# Nanobody recognition of a bacterial HicB-like antitoxin

The target is a bacterial protein containing a HicB-like antitoxin domain, and the sequence shown may be only one domain of it.

Target sequence: MQSVDDLQKKNKPQLISVVVENNQDGYLARIPGIQGAFAEGDTPQDAIFNCIDVLKIIIDYKKEQNKPLNLETIELSDDSCLTFAIPIQI

Starting nanobody (VHH): EVQLVESGGGVVQPGGSLRLSCAASGFSISDFNMYWYRQAAGIERELIASISRSGYTDYVDSVKGRFTISRDNSENTMYLQMNSLRAEDTGLYYCAAFDRRRPSGQEPKLYWGQGTLVTVSS

Predicted structure:
């Protein structure tokens, strides 16, 4: 049986940087420093989520190889909150 | 039936060139990110080149300047041009396609080919 510590480590979220740019196909999202971690979408949200799905595949591949991620992250604690600035028209 | 079929592998001397093809059937690659992986003996598969549906490309450092990924949506085929080949490029080369389009929330699909062998030896 897995320990409580193993389950907590397995589920801890990490904060990463995603770059989103306009392009001819809508939006391109990419994660700096991770080869192949990019995707497009019709909205910035879709591009980001598609890019995160690609990142999951890359992470799983690197875990199978016992290779380190060359990605700077910030571990979120249970008390962390995230704040976003979203442009709107009122 | 969804299928990816690699071709163009073979035996080549160091410094030589090969062009790999990845022909897709049962789906259109136009909405997919396309990828080349390679697997050397005793090593897990590694991603070496990728191309987005709009043509954005990325490469692992060890192949930059030597390999070029491209796609031809009208032929439903992806390519990998490999130049200045080295002994360490020997391995089984796989193509992959990743279908993840939002907003539908559909589960992501990853398709793999069977691989084509590249041997670089003197």
């Amino acid at each position: 049986m897995q320990s409580v510590d193993d389950l907590q480590k397995k589920n801890k979220p990490q904060l990463i940087s995603v770059v989103v740019e306009n392009n001819q196909d809508g939006y391109l999202a990419r994660i700096p420093g991770i080869q192949g971690a990019f995707a497009e979408g019709d909205t910035p949200q879709d591009a980001i989520f598609n890019c995160i799905d690609v990142l999951k595949i890359i992470i799983d591949y690197k875990k199978e190889q016992n290779k380190p991620l060359n990605l700077e992250t910030i571990e979120l604690s249970d008390d962390s909150c995230l704040t976003f600035a979203i442009p709107i028209q009122i | 039936e969804v299928q990816l079929v690699e071709s163009g592998g073979g035996v080549v001397q160091p410094g030589g060139s090969l062009r790999l093809s990845c022909a897709a059937s049962g789906f259109s690659i136009s909405d997919f990110n396309m990828y080349w992986y390679r697997q050397a003996a005793g090593i897990e598969r590694e991603l070496i080149a990728s191309i987005s549906r709009s043509g954005y490309t990325d490469y692992v450092d060890s192949v930059k300047g030597r390999f070029t990924i491209s796609r031809d949506n009208s032929e439903n085929t992806m390519y990998l041009q490999m130049n200045s080949l080295r002994a360490e490029d020997t391995g089984l080369y796989y193509c992959a396609a990743f279908d993840r389009r939002r907003p539908s929330g559909q589960e992501p699909k990853l398709y793999w080919g069977q691989g084509t062998l590249v041997t670089v030896s003197s």

Residues are numbered sequentially along each chain. All structures and outcomes described here are computational predictions, and none has been checked by experiment.

## The site

One side of the target site consists of strands carrying L28, R30, F38 and E40, with Q35 and G36 in an adjoining loop. The other is helical and presents polar N50 and D53 beside V54, I57 and Y61.

The starting binder lays CDR2 across the strands and CDR3 against the helical surface, while its framework reaches target Y61 and Q65. Each trial mutates the working design, the best variant so far, and is compared with it.

## Trial 1: S52I and Y56L

In binder CDR2, S52 rests on target F38 and hydrogen-bonds to target E40, while Y56 covers target L28 and F38. Making both aliphatic ranks worse, and the pair is dropped. No reliable pose emerges. Losing either the serine hydroxyl or the aromatic ring could be responsible.

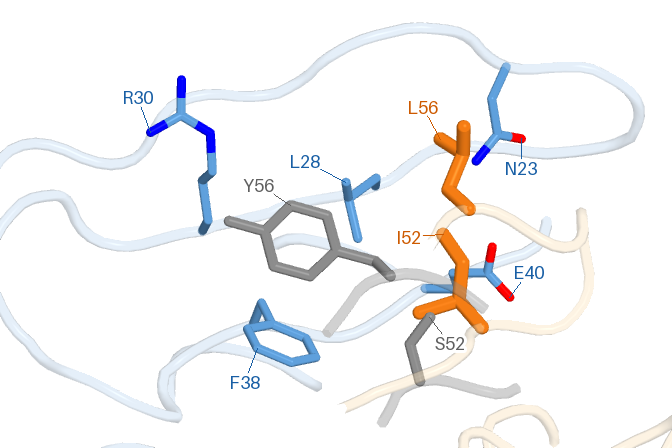
S52I and Y56L are shown with old side chains in gray, new ones in orange, and target N23, L28, R30, F38 and E40 in blue. In every panel, a dashed line is a polar contact in that particular model; the text goes by what most predictions agree on, which may be fewer bonds.

## Trial 2: Y56H

Histidine replaces the tyrosine lying on target L28 and F38. The mutation is expected to reduce affinity. The binding geometry is uncertain, but a smaller, more polar ring may cover this hydrophobic patch less well.

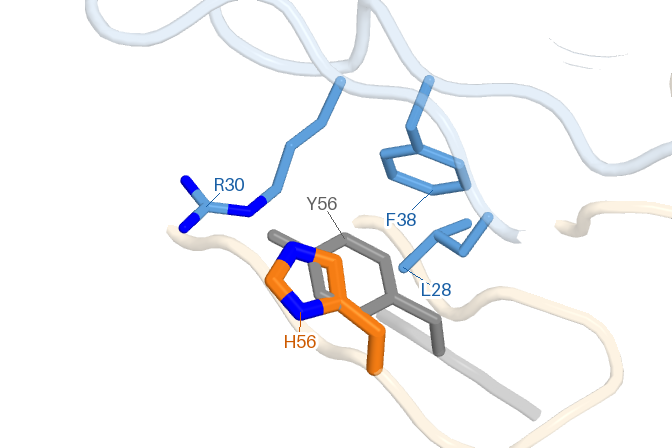
Y56H appears with target L28, R30 and F38.

## Trial 3: S52H

Binder S52, which touches target F38 and bonds to E40, becomes histidine. This variant ranks worse and cannot be placed with confidence. An imidazole is probably too bulky to stand in for the hydroxyl.

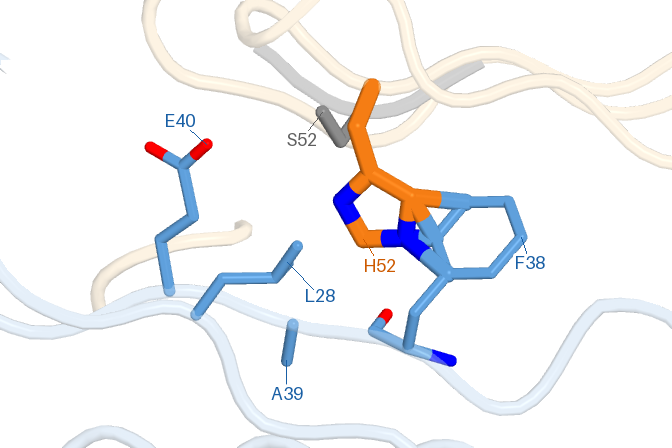
S52H is shown among target L28, F38, A39 and E40.

## Trial 4: D58E

Binder D58 in CDR2 hydrogen-bonds to the backbone of target G36 and leans on F38. Lengthening it to glutamate is expected to enhance affinity, and D58E enters the working design.

Both contacts persist, and the framework gains others: binder V60 meets target Q35, and binder W112 meets target Y61. The extra methylene may preserve the hydrogen bond while letting the nanobody settle more closely.

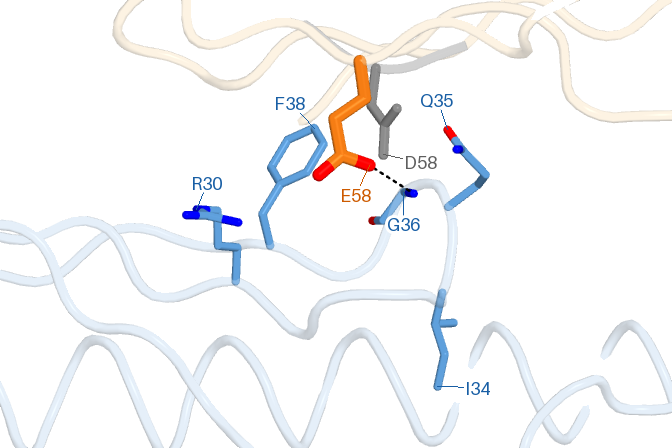
D58E is shown with target R30, I34, Q35, G36 and F38.

## Trial 5: R53Y

In the working design, CDR2 residue R53 lies against target E40 and forms a salt bridge with it. Tyrosine here ranks far worse, with no dependable pose. A rigid ring may fit poorly where a flexible chain lay, although this trial cannot separate shape from charge.

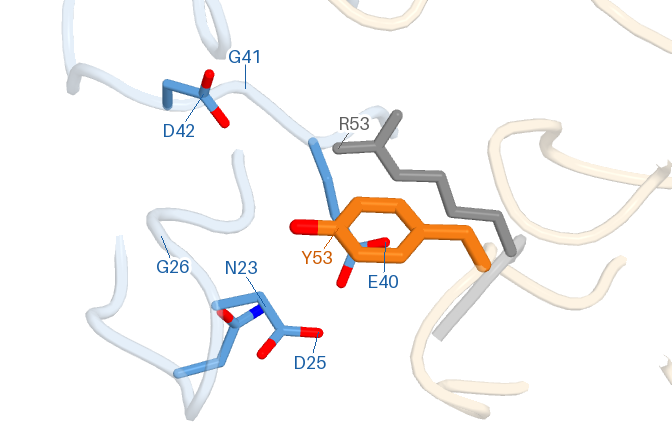
R53Y appears with target N23, D25, G26, E40, G41 and D42.

## Trial 6: R53H

The same arginine, paired with target E40, is exchanged for histidine. A large reduction in affinity is expected, so R53 stays. The complex is poorly defined, but even a smaller ring seems hard to accommodate.

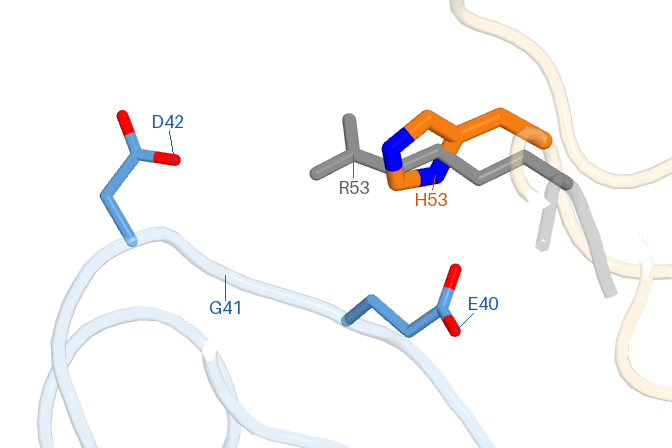
R53H is shown beside target E40, G41 and D42.

## Trial 7: E58I

Isoleucine replaces binder E58, which contacts target F38 and the G36 backbone. The variant ranks far worse, and its placement is unresolved. A branched hydrocarbon cannot accept a hydrogen bond, which plausibly costs the binder its hold on the loop.

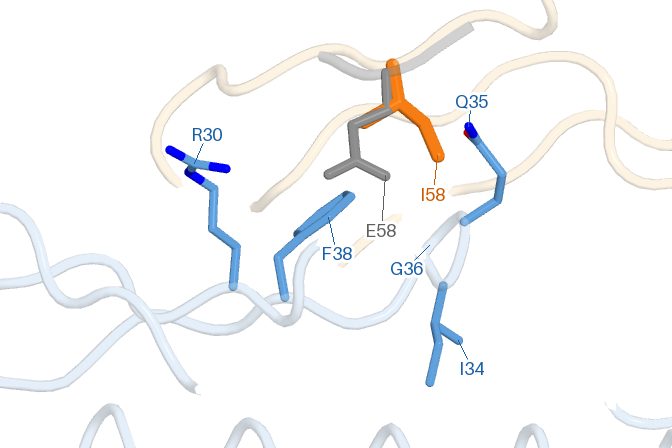
E58I is laid onto the earlier design's pose, with target R30, I34, Q35, G36 and F38.

## Trial 8: Y56I

Binder Y56 now spans target L28, R30 and F38. Changing it to isoleucine is expected to reduce affinity sharply. Without a trustworthy pose the reason is tentative, but the patch seems to need tyrosine's broad face as well as hydrophobicity.

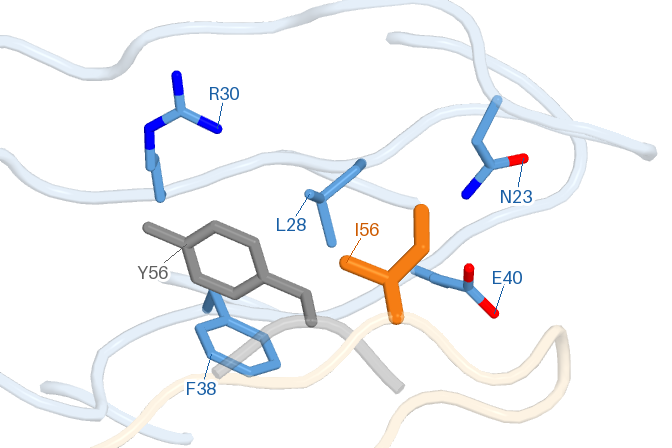
Y56I appears with target N23, L28, R30, F38 and E40.

## Trial 9: S52A

Alanine removes the hydroxyl with which binder S52, seated on target F38, bonds to target E40. The result ranks far worse and yields no convincing complex. Since alanine adds no bulk, the missing hydrogen bond is the likeliest cause.

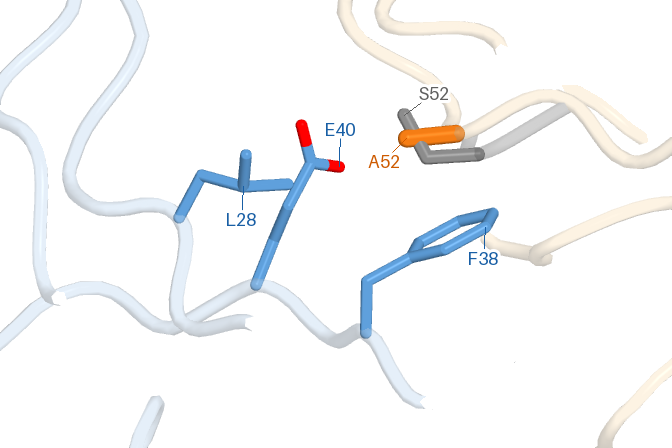
S52A is shown with target L28, F38 and E40.

## Trial 10: R101K

Binder R101 in CDR3 only grazes target N50. Lysine ranks about the same and is not adopted. It makes no lasting contact, as suits a peripheral position. The salt bridge from binder R100 to target D53 also disappears, apparently at little cost.

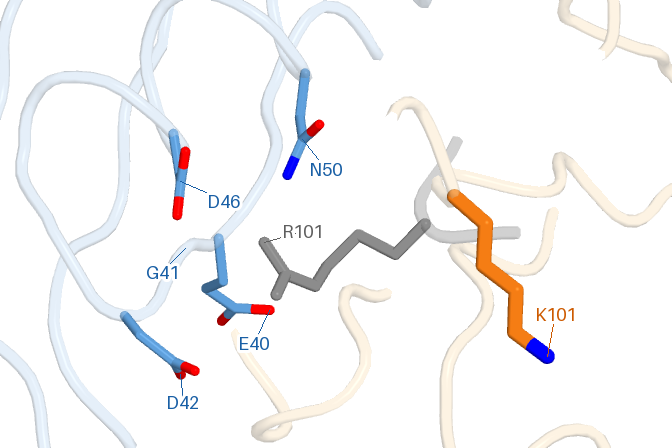
R101K appears with target E40, G41, D42, D46 and N50.

## Trial 11: R100T

Binder R100 lies against target N50 and D53, forming a salt bridge with the latter. Threonine in its place ranks better and is carried forward.

T100 makes a backbone hydrogen bond to target N50. Binder S54 gains a bond to target N23 and contact with E40, and binder R102 bonds to target N50. Meanwhile, binder Y35 leaves target G36, and binder R53 loses its salt bridge to target E40. A compact residue may help the loops seat, though no single contact explains the gain.

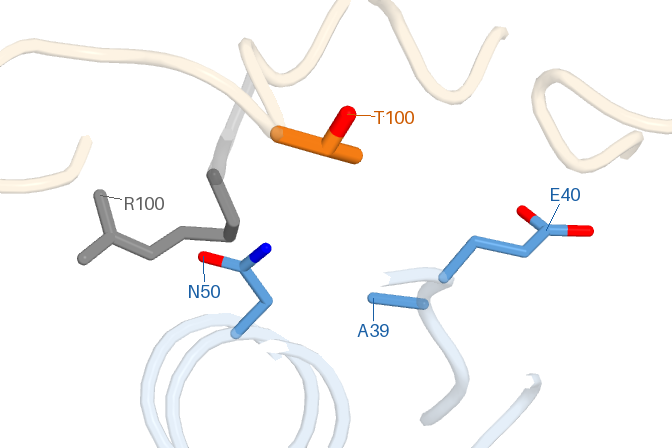
R100T is shown with target A39, E40 and N50, the old binder laid onto the new pose.

## Trial 12: E58L

Binder E58, still touching target F38 and bonded to the G36 backbone, becomes leucine. This is expected to reduce affinity greatly. No clear binding mode results, and the lost carboxylate is again the probable cause.

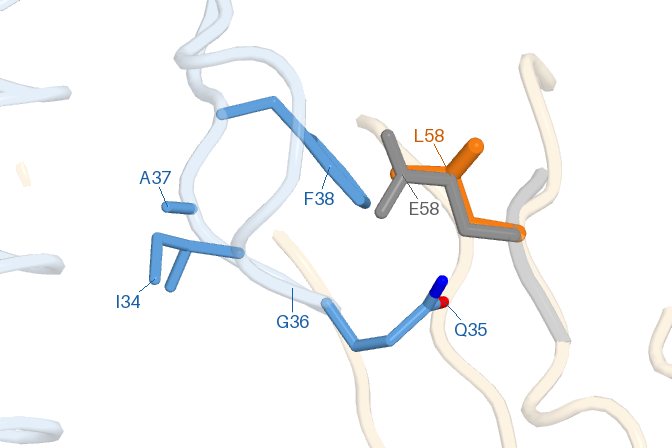
E58L is laid onto the earlier design's pose, with target I34, Q35, G36, A37 and F38.

## Trial 13: S52L

Leucine takes the place of binder S52 against target F38 and E40. It ranks far worse, leaving the pose in doubt. Like the other replacements here it lacks the hydroxyl, and it may crowd the strand too.

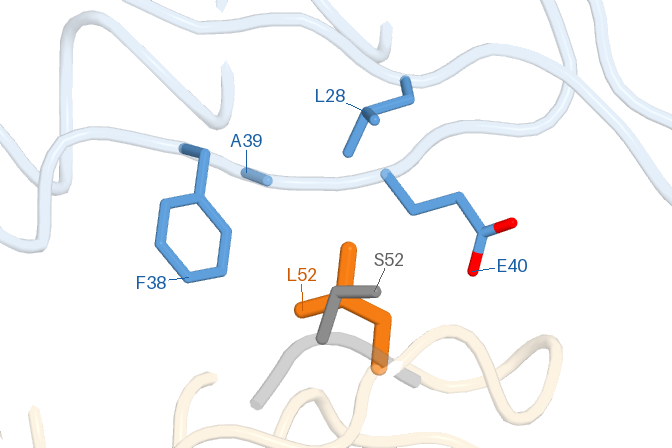
S52L appears among target L28, F38, A39 and E40.

## Trial 14: R53G

Binder R53 now contacts target E40, makes a backbone hydrogen bond to it, and forms a salt bridge with target D42. Glycine leaves the ranking essentially unchanged, and the working design keeps arginine.

The backbone bond survives. Binder Y35 regains target G36 and binder T100 meets target A39, while binder S54 loses its packing on target E40 and binder R102 its bond to target N50. The positive charge thus appears dispensable in this background, perhaps because other contacts compensate.

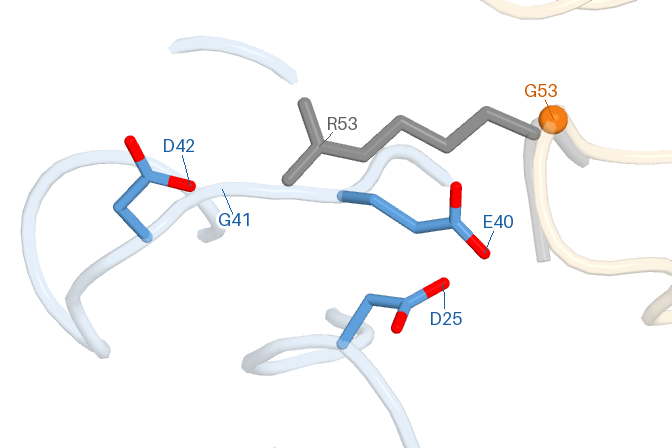
R53G is shown with target D25, E40, G41 and D42.

## Trial 15: E58M

Methionine, long and unbranched, replaces the glutamate that engages target G36 and F38. The mutation ranks far worse. M58 touches target Q35 and F38, and binder Y35 meets target G36, but the hydrogen bond from position 58 is gone. Added packing seems unable to replace it.

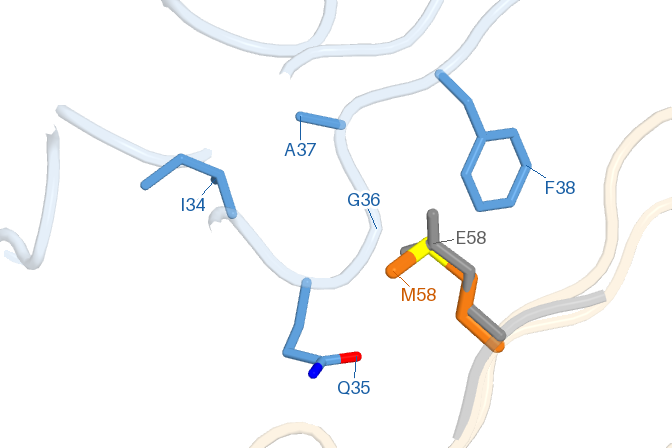
E58M appears with target I34, Q35, G36, A37 and F38.

## Trial 16: R53H alongside T100

Histidine again replaces binder R53, which in this background contacts target E40 and D42. It is expected to reduce affinity and is not kept.

H53 touches and hydrogen-bonds to target E40, but loses the backbone bond and the D42 salt bridge. Other contacts shift as with glycine, except that binder S54 also loses target N23. Since glycine is tolerated, the ring probably disturbs the loop's fit.

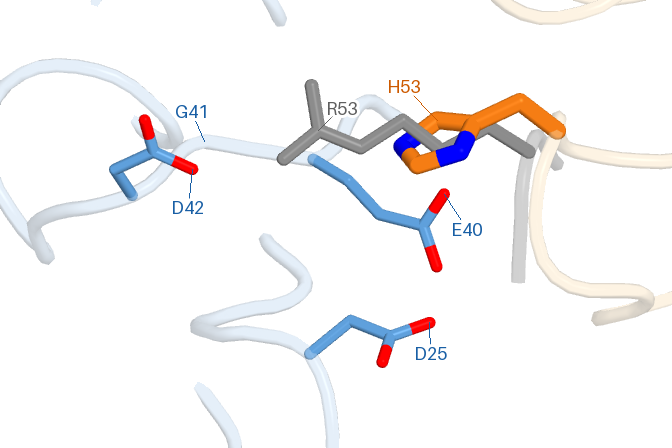
R53H is shown with target D25, E40, G41 and D42.

## Trial 17: Y59D and F98I

Binder Y59 in CDR2 brushes target Q35, while F98 in CDR3 rests on target D53, V54 and I57. Mutating them to aspartate and isoleucine is expected to enhance affinity, and both join the working design.

D59 makes a backbone hydrogen bond to target Q35. I98 keeps target V54 and I57 but no longer touches charged D53. Binder Y35 recovers target G36, and binder R45 gains a backbone bond to target K67. In exchange, binder E44 loses its packing on target Q65, and binder R53 its backbone bond to target E40 and salt bridge to D42. Firmer loop contact or a better hydrophobic match could explain the gain; neither mutation is tested alone.

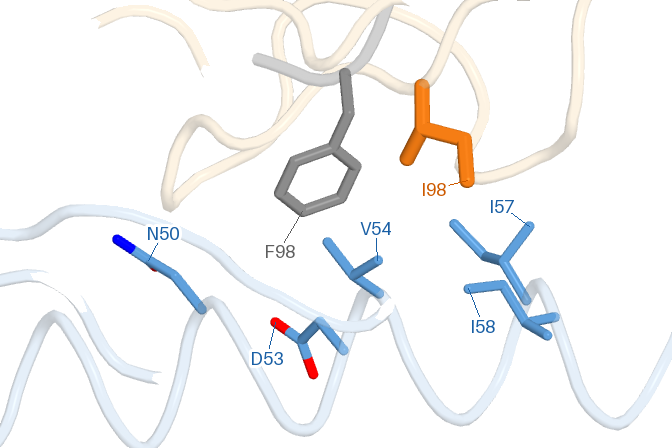
F98I appears with target N50, D53, V54, I57 and I58.

## Trial 18: Y35P and S54G

Binder Y35 in CDR1 touches target G36 and bonds to its backbone, while binder S54 holds target E40 through backbone and side chain. With proline and glycine in their places, the design ranks far worse.

P35 has no stable target contact, and G54 keeps only the backbone bond. Links from binder R45, D59 and L110 to target K67, Q35 and Y61 also vanish, despite new contacts with target Q65, E40 and D42. The lost hydroxyls or a distortion from proline may be responsible, but the two mutations cannot be separated.

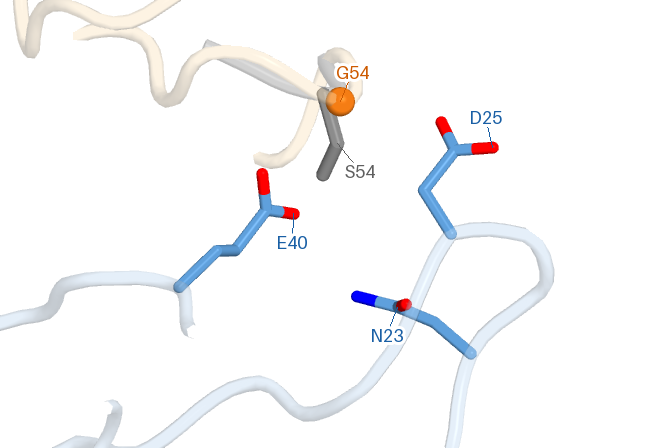
S54G is shown with target N23, D25 and E40.

## Trial 19: R102G

Binder R102 lies on target F49 and N50 and forms a salt bridge with D53. Glycine is expected to leave affinity about the same and is not adopted. G102 merely skims target N50, but binder Y37 and P108 gain contacts with target Y61 and I57, and binder T100 a backbone bond to target N50. These may offset the lost bridge.

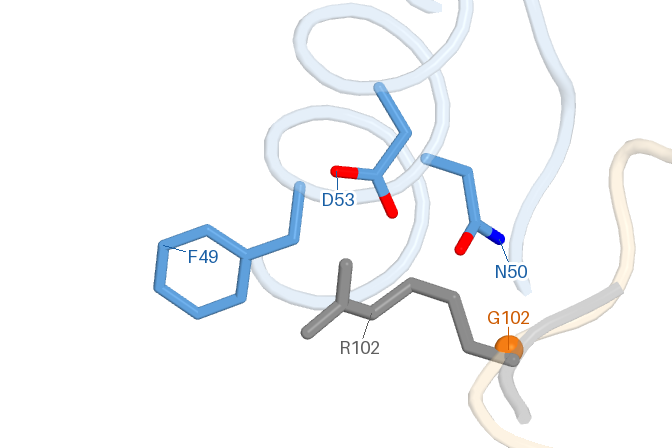
R102G appears with target F49, N50 and D53.

## The design with D58E, Y59D, F98I and R100T

The best design overall comes from trial 17 and ranks far better than the start, with a confidently predicted interface.

Final sequence: EVQLVESGGGVVQPGGSLRLSCAASGFSISDFNMYWYRQAAGIERELIASISRSGYTEDVDSVKGRFTISRDNSENTMYLQMNSLRAEDTGLYYCAAIDTRRPSGQEPKLYWGQGTLVTVSS

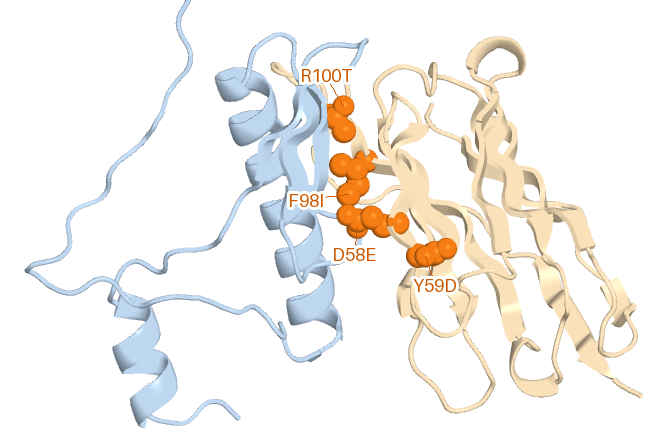
The final complex shows the target in pale blue and the binder in pale orange, with side chains that differ from the start as orange spheres.

## What this target wants from a binder

The predictions favor a CDR2 closely matched to target G36, F38 and E40. Binder position 52 needs serine's small hydroxyl for target E40, and position 56 a tyrosine over target L28, R30 and F38. Position 58 needs a carboxylate for the target G36 backbone, with glutamate preferred to aspartate.

Toward the helical surface, the predictions favor threonine over arginine at binder position 100, and isoleucine at 98 when paired with aspartate at 59. The arginines at binder positions 53, 101 and 102 each appear replaceable, so a modelled salt bridge need not be an essential one.

The binder changes to avoid are replacing S52 or Y56, placing hydrophobic side chains at 58 or rings at 53, and combining Y35P with S54G.